The nanobody covered a patch of helix and loop on a glutaredoxin domain-containing protein from unclassified Theionarchaea. The helices presented mostly charged side chains, and the adjoining loops mostly nonpolar ones.

Target sequence: MNYSLDKYTTHVKGENRGNIVMFTLNSCPWCRKTKQLLNTIGVEYSYVDIDCAAREDRQRLMETLEKWNPACIFPTVVINKDQCISGHNQFRIREALEKHQSTVDKEN

Starting nanobody: QVQLQESGGGLVQAGGSLRLSCVASGRIDDNYRMVWFRQAPGKERKFVAAILRTTTNYAESVKGRFTISRDNAKNTVHLQMNSLKPEDTAVYYCHSIDRLDLPSYWGKGTQVTVSS

Structure prediction before any mutation:
């Protein structure tokens, strides 16, 4: 059975600074703080609240998270299907968004 | 609800070995992802190793030196730490994640001190 993140994904409009996907729990205060941070910065991002997914789909969502972050800390922020940031880490998130902006500016 | 209890920490000279244990008070079956973290003073908590069933993952800094294992009969996860270095000095925490219901639990940690 093929599942896609899109079924459970919420998209938030903002400035495109790369592909930003968060794995979150609706019940997690640090996940809310990280969404607030991204909203304040004004960047486009997507998130999946795994605890809001149907129980039969949670294993697949967890398998997706585990490939990126074996530590399974919430939230997990994945940038450009490459960089993984564990937990609410404002400094690392801001640093990654600035590094990505420089990379986008240099693309031909 | 699961309670986790770490043991096996202590003081060891560089090059030595320690074996950490994490005993769970509740059942930890094959749906639980078990993780070791460590935290040095003034540093953020860092991933060390994880196990789910027989699949293991290691931080690059410990590969080849540390081995995670689990004994489901005893509700226990182990971290065998060989070739210890002063930079391994930290409080080591056991963490469990129920992958279906998504509660997670933390132990209180055990101190590992590696002297040069």
């Amino acid at each position: 059975m093929n599942y896609s993140l899109d079924k459970y994904t919420t998209h938030v409009k903002g400035e495109n600074r790369g592909n930003i996907v968060m794995f979150t729990l609706n019940s997690c205060p640090w996940c809310r703080k990280t969404k607030q941070l991204l909203n304040t910065i004004g960047v486009e991002y997507s998130y999946v609240d795994i605890d809001c997914a149907a129980r039969e789909d949670r294993q697949r969502l967890m398998e997706t998270l585990e490939k990126w972050n074996p530590a399974c800390i919430f939230p997990t922020v994945v940038i450009n299907k490459d960089q993984c940031i564990s937990g609410h880490n404002q400094f690392r998130i801001r640093e990654a968004l600035e590094k990505h902006q420089s990379t986008v500016d240099k693309e031909n | 609800q699961v309670q986790l209890q770490e043991s096996g920490g202590g003081l060891v000279q560089a090059g030595g070995s320690l074996r950490l244990s994490c005993v769970a008070s509740g059942r930890i079956d094959d749906n639980y992802r078990m993780v070791w973290f460590r935290q040095a003073p003034g540093k953020e908590r860092k991933f060390v190793a994880a196990i789910l069933r027989t699949t293991t993952n290691y931080a690059e800094s410990v590969k080849g030196r540390f081995t995670i294992s689990r004994d489901n009969a005893k509700n226990t996860v182990h971290l065998q730490m060989n070739s210890l270095k002063p930079e391994d000095t930290a409080v080591y925490y056991c963490h469990s994640i129920d992958r279906l219901d998504l509660p997670s639990y933390w132990g209180k940690g055990t101190q590992v001190t590696v002297s040069s």

All structures and binding effects described here were computed, not measured. Numbering ran sequentially along each chain and followed no antibody scheme. Mutations were always in the binder, and the residues they touched belonged to the target. Each mutant was built on and compared with the reference, the best design up to that point.

## Mutant 1

Leucine 52 to tyrosine, in CDR2, accompanied isoleucine 97 to phenylalanine and aspartate 101 to isoleucine, in CDR3. Leu52 had grazed Glu66, Ile97 had rested on Cys72, and Asp101 had formed a salt bridge with Arg55. The predicted effect was strongly negative, with no reliable binding pose. Added bulk or the lost charge pair could have been responsible.

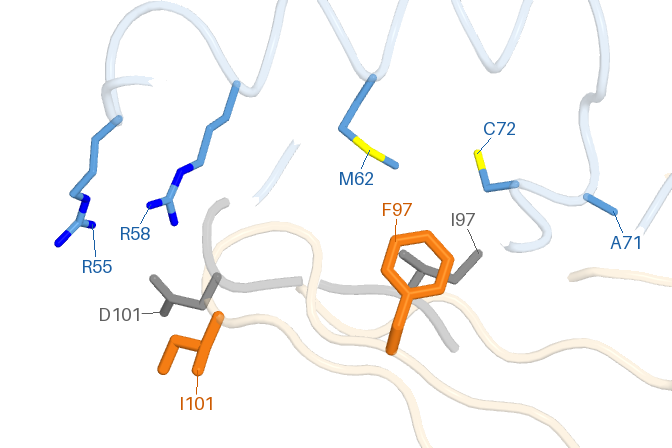
Isoleucine 97 to phenylalanine and aspartate 101 to isoleucine near target Arg55 and Cys72, with old side chains gray, new ones orange and target residues blue. Here and below, any dashes link polar atoms that lie close in one sampled model; only those that persist from model to model count as bonds in the text.

## Mutant 2

Leucine 52 to arginine and isoleucine 97 to arginine were combined with arginine 99 to tyrosine. The first two residues had touched Glu66 lightly and Cys72, respectively; Arg99 had lain against Met62 and Glu66, pairing with the latter's charge. The mutant was expected to enhance affinity and became the reference. Arg52 bridged to Glu63 and hydrogen-bonded to Gln59, Arg97 lay on Phe74, and Tyr99 covered Met62 while hydrogen-bonding to Glu66. Together they plausibly matched a helix that was both acidic and partly nonpolar.

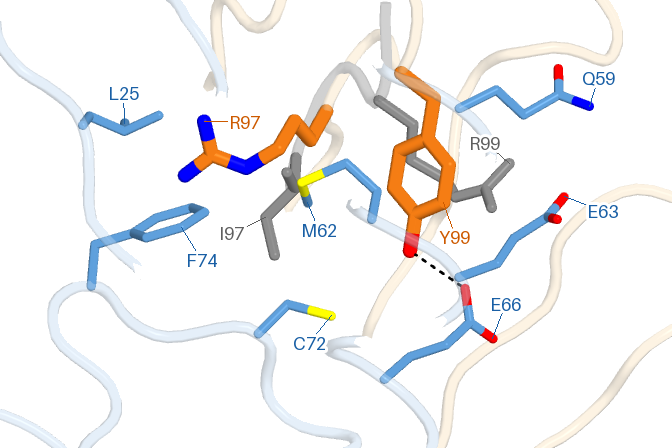
Arginine 99 to tyrosine and isoleucine 97 to arginine, with target Met62, Glu66 and Phe74.

## Mutant 3

Arginine 53 to tyrosine and tyrosine 99 to tryptophan replaced hydrogen-bond partners of Gln59 and Glu66, respectively. The pair was predicted to diminish binding sharply. Tyr53 made no stable contact, while Trp99 spanned Met62, Glu63 and Glu66 without the hydrogen bond, suggesting that a larger ring could not replace the hydroxyl.

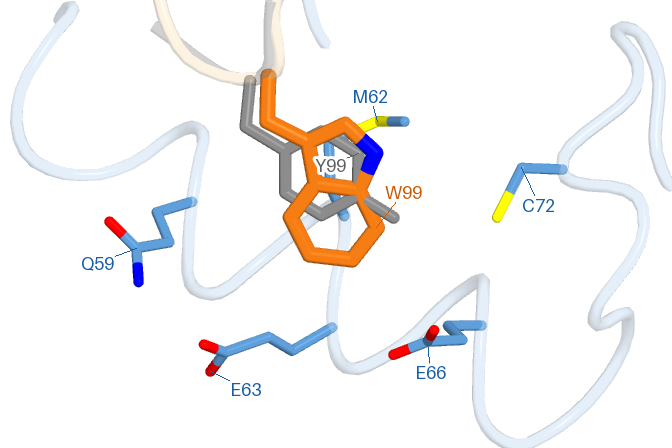
Tyrosine 99 to tryptophan, with target Met62, Glu63 and Glu66.

## Mutant 4

Arginine 33 to lysine, in CDR1, came with proline 103 to glutamate. Arg33 had lain against Glu66, forming a salt bridge, and hydrogen-bonded to the Pro70 backbone; Pro103 had no lasting contact. These mutations were predicted to be beneficial and were carried forward. Lys33 kept both polar interactions and touched Cys72, but Glu103 stayed clear, and binder Arg52 and Arg53 lost their hydrogen bonds to Gln59. The contacts did not readily explain the gain.

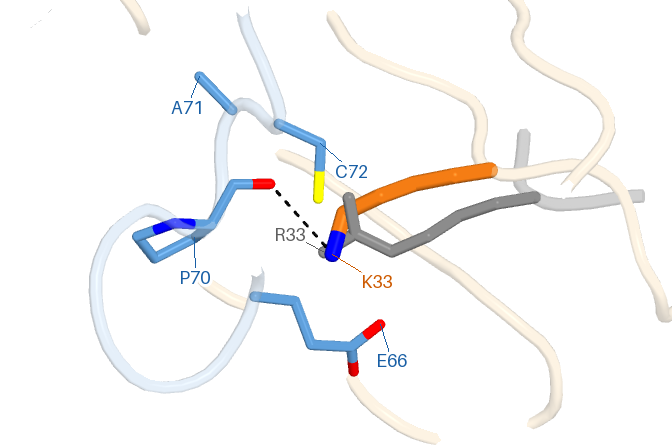
Arginine 33 to lysine, with target Glu66, Pro70 and Cys72.

## Mutant 5

Lysine 33 to leucine, arginine 97 to tyrosine and aspartate 101 to tyrosine removed three charges. Lys33 had engaged Glu66, Pro70 and Cys72, Arg97 had lain on Phe74, and Asp101 now only skimmed Arg55 and Arg58. The combination was expected to reduce affinity. Tyr97 contacted Met62 and Phe74, and Tyr101 met Arg55, but Leu33 retained only Cys72. Losing the lysine's polar bonds may have outweighed the new packing.

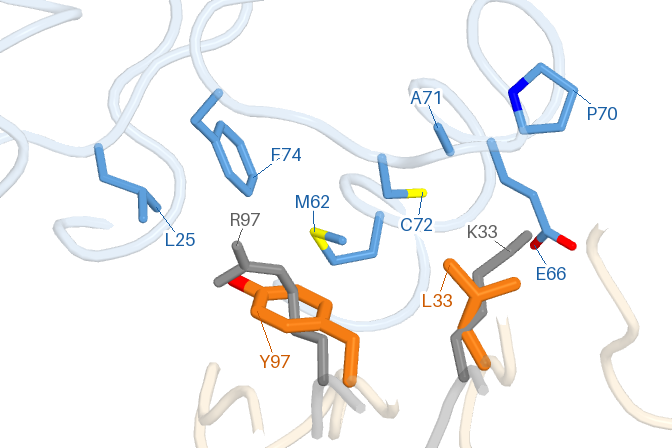
Lysine 33 to leucine and arginine 97 to tyrosine, with target Met62, Glu66, Cys72 and Phe74.

## Mutant 6

Lysine 33 to arginine, at the Glu66 and Pro70 contact, joined arginine 52 to serine and arginine 97 to glycine, whose partners had been Glu63 and Phe74. A large loss of affinity was predicted. Arg33 preserved the polar bonds and Ser52 hydrogen-bonded to Glu66, but the Glu63 salt bridge and Phe74 contact vanished, probably because the short replacements lacked reach.

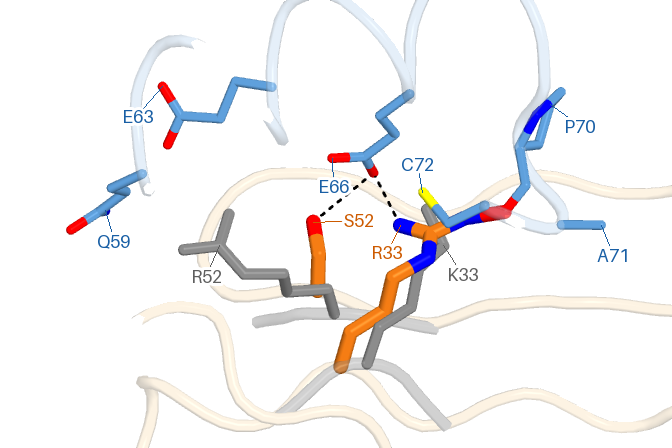
Lysine 33 to arginine and arginine 52 to serine, with target Glu63, Glu66 and Pro70.

## Mutant 7

Alanine 50 to glycine altered a marginal contact with Pro70, and arginine 97 to asparagine altered the contact with Phe74. The predicted effect was negative. Gly50 lost touch with the target, and Asn97 hydrogen-bonded to the Cys72 backbone, perhaps a poor exchange for a long side chain lying on an aromatic ring.

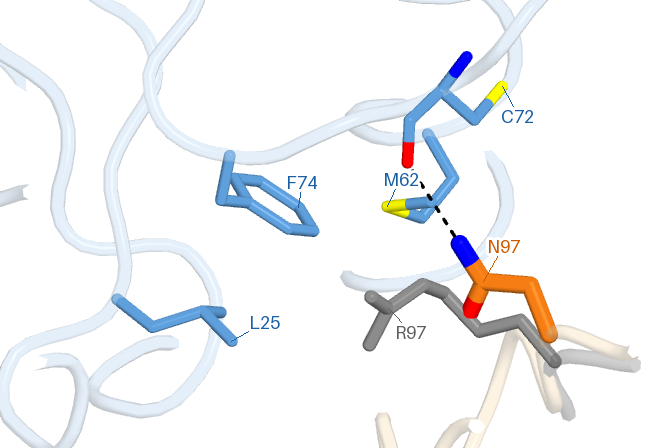
Arginine 97 to asparagine, with target Cys72 and Phe74.

## Mutant 8

CDR3 received tyrosine 99 to arginine, leucine 100 to glycine and leucine 102 to methionine. Tyr99 had engaged Met62 and Glu66, the Leu100 backbone had hydrogen-bonded to Arg58, and Leu102 had nestled among target Ile50, Asp51, Arg58 and Met62. The mutant was predicted to be highly deleterious and yielded no dependable pose. Three more flexible residues may have loosened the loop.

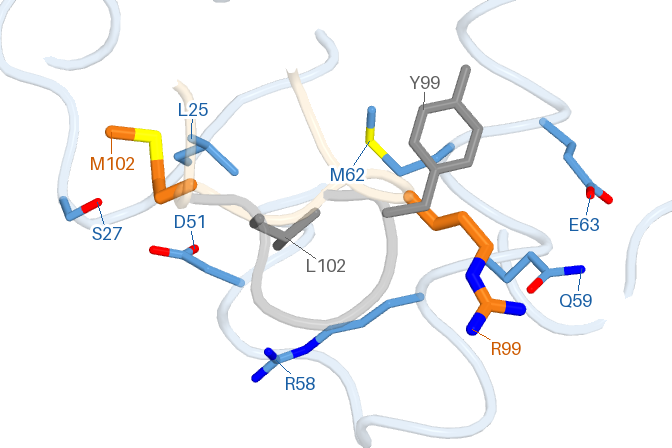
Leucine 102 to methionine and tyrosine 99 to arginine, overlaid on the reference pose near target Asp51, Arg58 and Met62.

## Mutant 9

Valine 35 to leucine, asparagine 57 to tryptophan and leucine 100 to histidine were introduced together. Val35 had grazed Ala71, Asn57 had rested on Pro70, and Leu100 had bound Arg58 through its backbone. Predicted to boost binding, this mutant became the reference. Leu35 settled against Ala71, Trp57 covered Glu66 and Pro70, and His100 kept the backbone bond. Fuller coverage of the nonpolar loop was a likely cause, although binder Arg53 also regained Gln59 and Arg97 reached Met62.

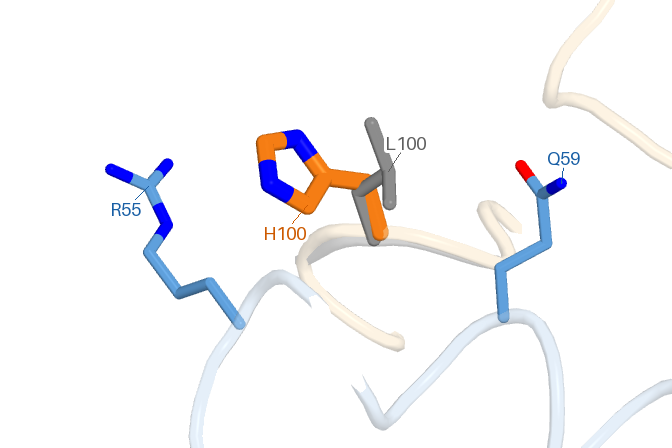
Leucine 100 to histidine, with target Arg55 and Gln59.

## Mutant 10

Tryptophan 57 to glutamine, tyrosine 99 to arginine and histidine 100 to leucine affected contacts with Glu66 and Pro70, with Met62, Glu63 and Glu66, and with Arg58, respectively. Affinity was expected to fall steeply, and no credible pose emerged. Leucine had served at position 100 before, so losing the two large rings seemed the likelier cause.

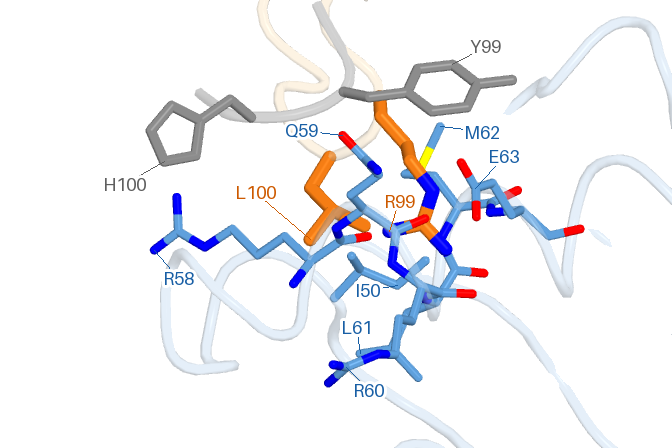
Tyrosine 99 to arginine and histidine 100 to leucine, overlaid on the reference pose near target Arg58, Met62 and Glu63.

## Mutant 11

Asparagine 31 to serine changed a residue that brushed Gln59, while lysine 33 to arginine and tyrosine 99 to arginine changed two partners of Glu66. The predicted effect was severely negative, leaving the pose uncertain. Both arginines had bound Glu66 in the starting model, so they may have been unsuited only to the remodelled, more positive interface.

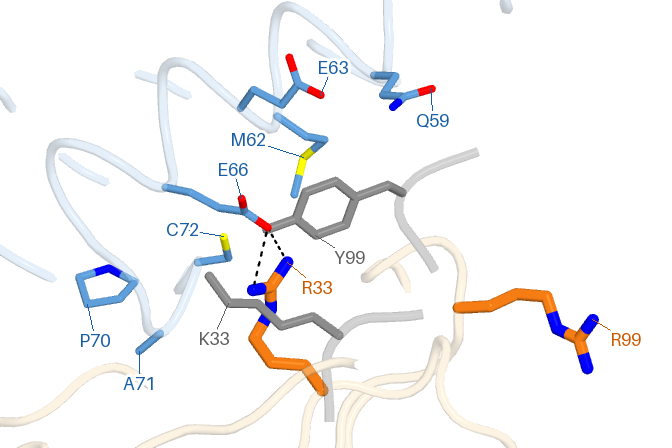
Lysine 33 to arginine and tyrosine 99 to arginine, with target Met62, Glu66 and Pro70.

## Mutant 12

Arginine 53 to glycine, arginine 97 to valine and tyrosine 99 to arginine were combined. Arg53 had bonded to Gln59 and Glu63, Arg97 had spanned Met62 and Phe74, and Tyr99 had lain along the helix at Met62, Glu63 and Glu66. The set was expected to reduce affinity greatly and could not be placed with confidence. Every such reversion of Tyr99 had behaved this way, implicating the tyrosine without isolating it.

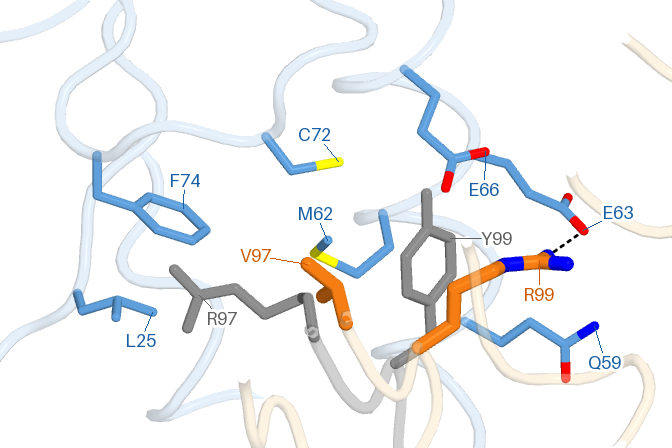
Tyrosine 99 to arginine and arginine 97 to valine, with target Met62, Glu66 and Phe74.

## Mutant 13

Arginine 52 to lysine and arginine 97 to methionine replaced residues touching Gln59 and Glu63, and Met62 and Phe74, respectively. Although conservative in size, they were predicted to be deleterious. Lys52 merely grazed Gln59, and Met97 only skimmed Met62, Cys72 and Phe74. Arginine's reach and flat guanidinium group apparently mattered at one or both sites.

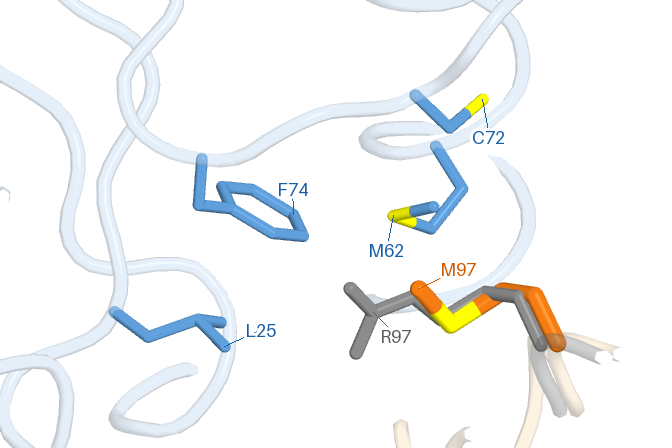
Arginine 97 to methionine, with target Met62, Cys72 and Phe74.

## Mutant 14

Asparagine 31 to aspartate altered a faint contact with Gln59, and arginine 53 to leucine replaced a partner of Gln59 and Glu63. The pair was predicted to be neutral and was not retained. Asp31 still brushed Gln59, while Leu53 made no stable contact. Arg53 therefore seemed dispensable, perhaps because binder Arg52 engaged the same residues.

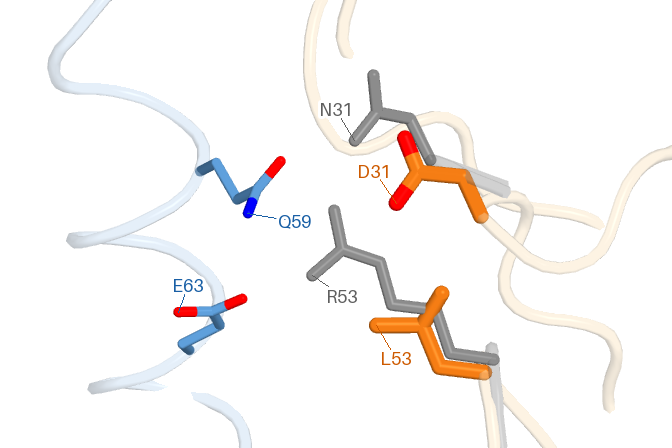
Arginine 53 to leucine and asparagine 31 to aspartate, with target Gln59 and Glu63.

## Mutant 15

Asparagine 31 to glycine, beside Gln59, accompanied tyrosine 99 to aspartate, at Met62, Glu63 and Glu66, and leucine 102 to isoleucine, at target Ile50, Asp51, Arg58 and Met62. These were predicted to diminish binding drastically, with no trustworthy pose. Repulsion between Asp99 and the two glutamates was a plausible contributor.

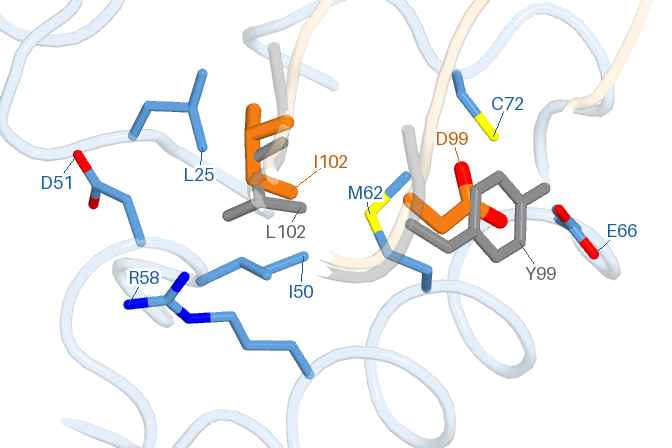
Tyrosine 99 to aspartate and leucine 102 to isoleucine, with target Ile50, Met62 and Glu66.

## Mutant 16

Alanine 50 to isoleucine enlarged a residue just touching Pro70, and aspartate 101 to serine replaced the salt-bridge partner of Arg55. The predicted effect was markedly negative. Binder Ile50 pressed on Pro70 and Ala71, but framework Phe37 lost Ala71 and Ile73, and framework Phe47 lost Pro70. The isoleucine may have wedged the surfaces apart, while Ser101 made only glancing contacts.

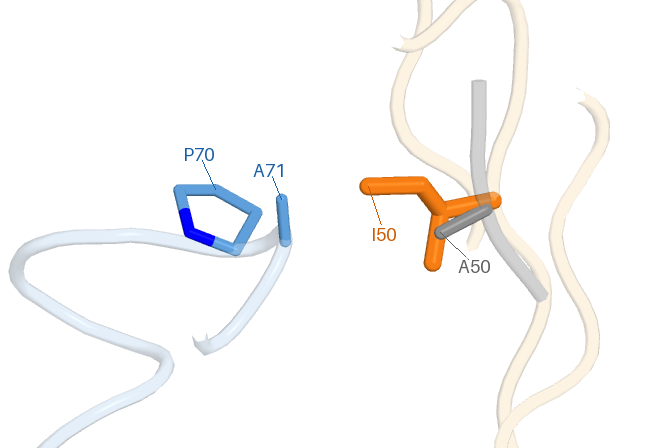
Alanine 50 to isoleucine, with target Pro70 and Ala71.

## Mutant 17

Arginine 52 to serine and arginine 53 to lysine changed two partners of Gln59 and Glu63, while leucine 102 to tyrosine changed the residue lodged among target Ile50, Asp51, Arg58 and Met62. The mutant was expected to reduce affinity substantially and lacked a reliable pose. Weaker pairing with Glu63 or crowding by the ring could have explained this.

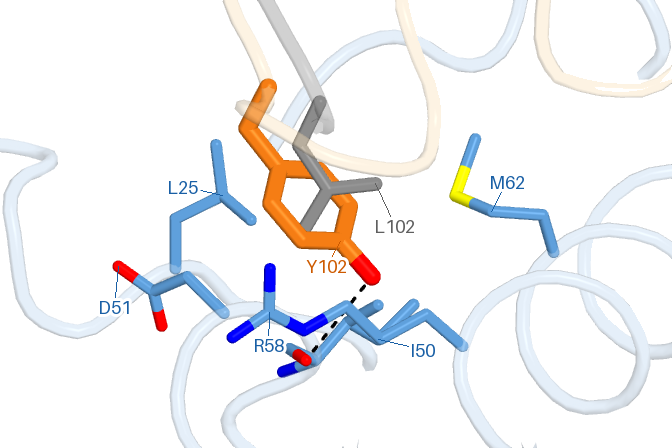
Leucine 102 to tyrosine, with target Ile50, Asp51, Arg58 and Met62.

## The preferred interface

Mutant 9, which also carried the mutations of mutants 2 and 4, was the best design overall. Its interface was confidently modelled, and it was predicted to bind far better than the starting nanobody.

Final nanobody: QVQLQESGGGLVQAGGSLRLSCVASGRIDDNYKMLWFRQAPGKERKFVAAIRRTTTWYAESVKGRFTISRDNAKNTVHLQMNSLKPEDTAVYYCHSRDYHDLESYWGKGTQVTVSS

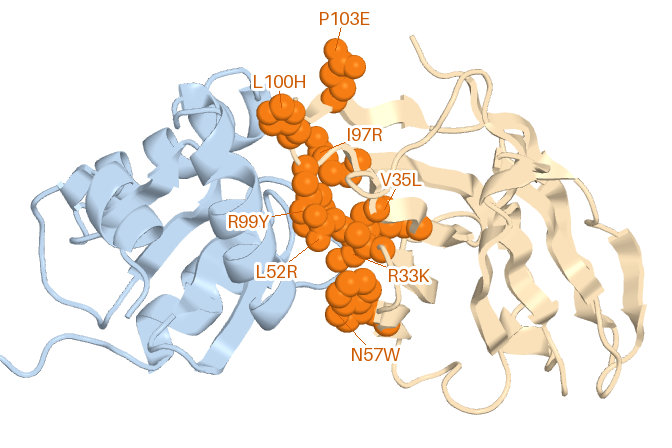
The final complex, with the target pale blue, the binder pale orange and side chains differing from the start as orange spheres.

Because mutations always came in groups, individual preferences remained inferences. Along the target's helix, the predictions favored a hydrogen-bonding ring, binder Tyr99, over Met62 and Glu66, with binder Lys33 and Arg52 countering Glu66 and Glu63. They also favored the long binder Arg97 across Met62 and Phe74, Leu102 beside target Ile50, and Asp101 opposite Arg55. The target loop from Pro70 to Ile73 suited nonpolar cover from binder Leu35, Phe37, Phe47 and Trp57, with a small alanine at binder position 50. Binder positions 31 and 53 appeared more tolerant. The predictions argued against replacing Tyr99 or Leu102, shortening Arg52 or Arg97, removing the charge at position 33, and adding bulk at position 50.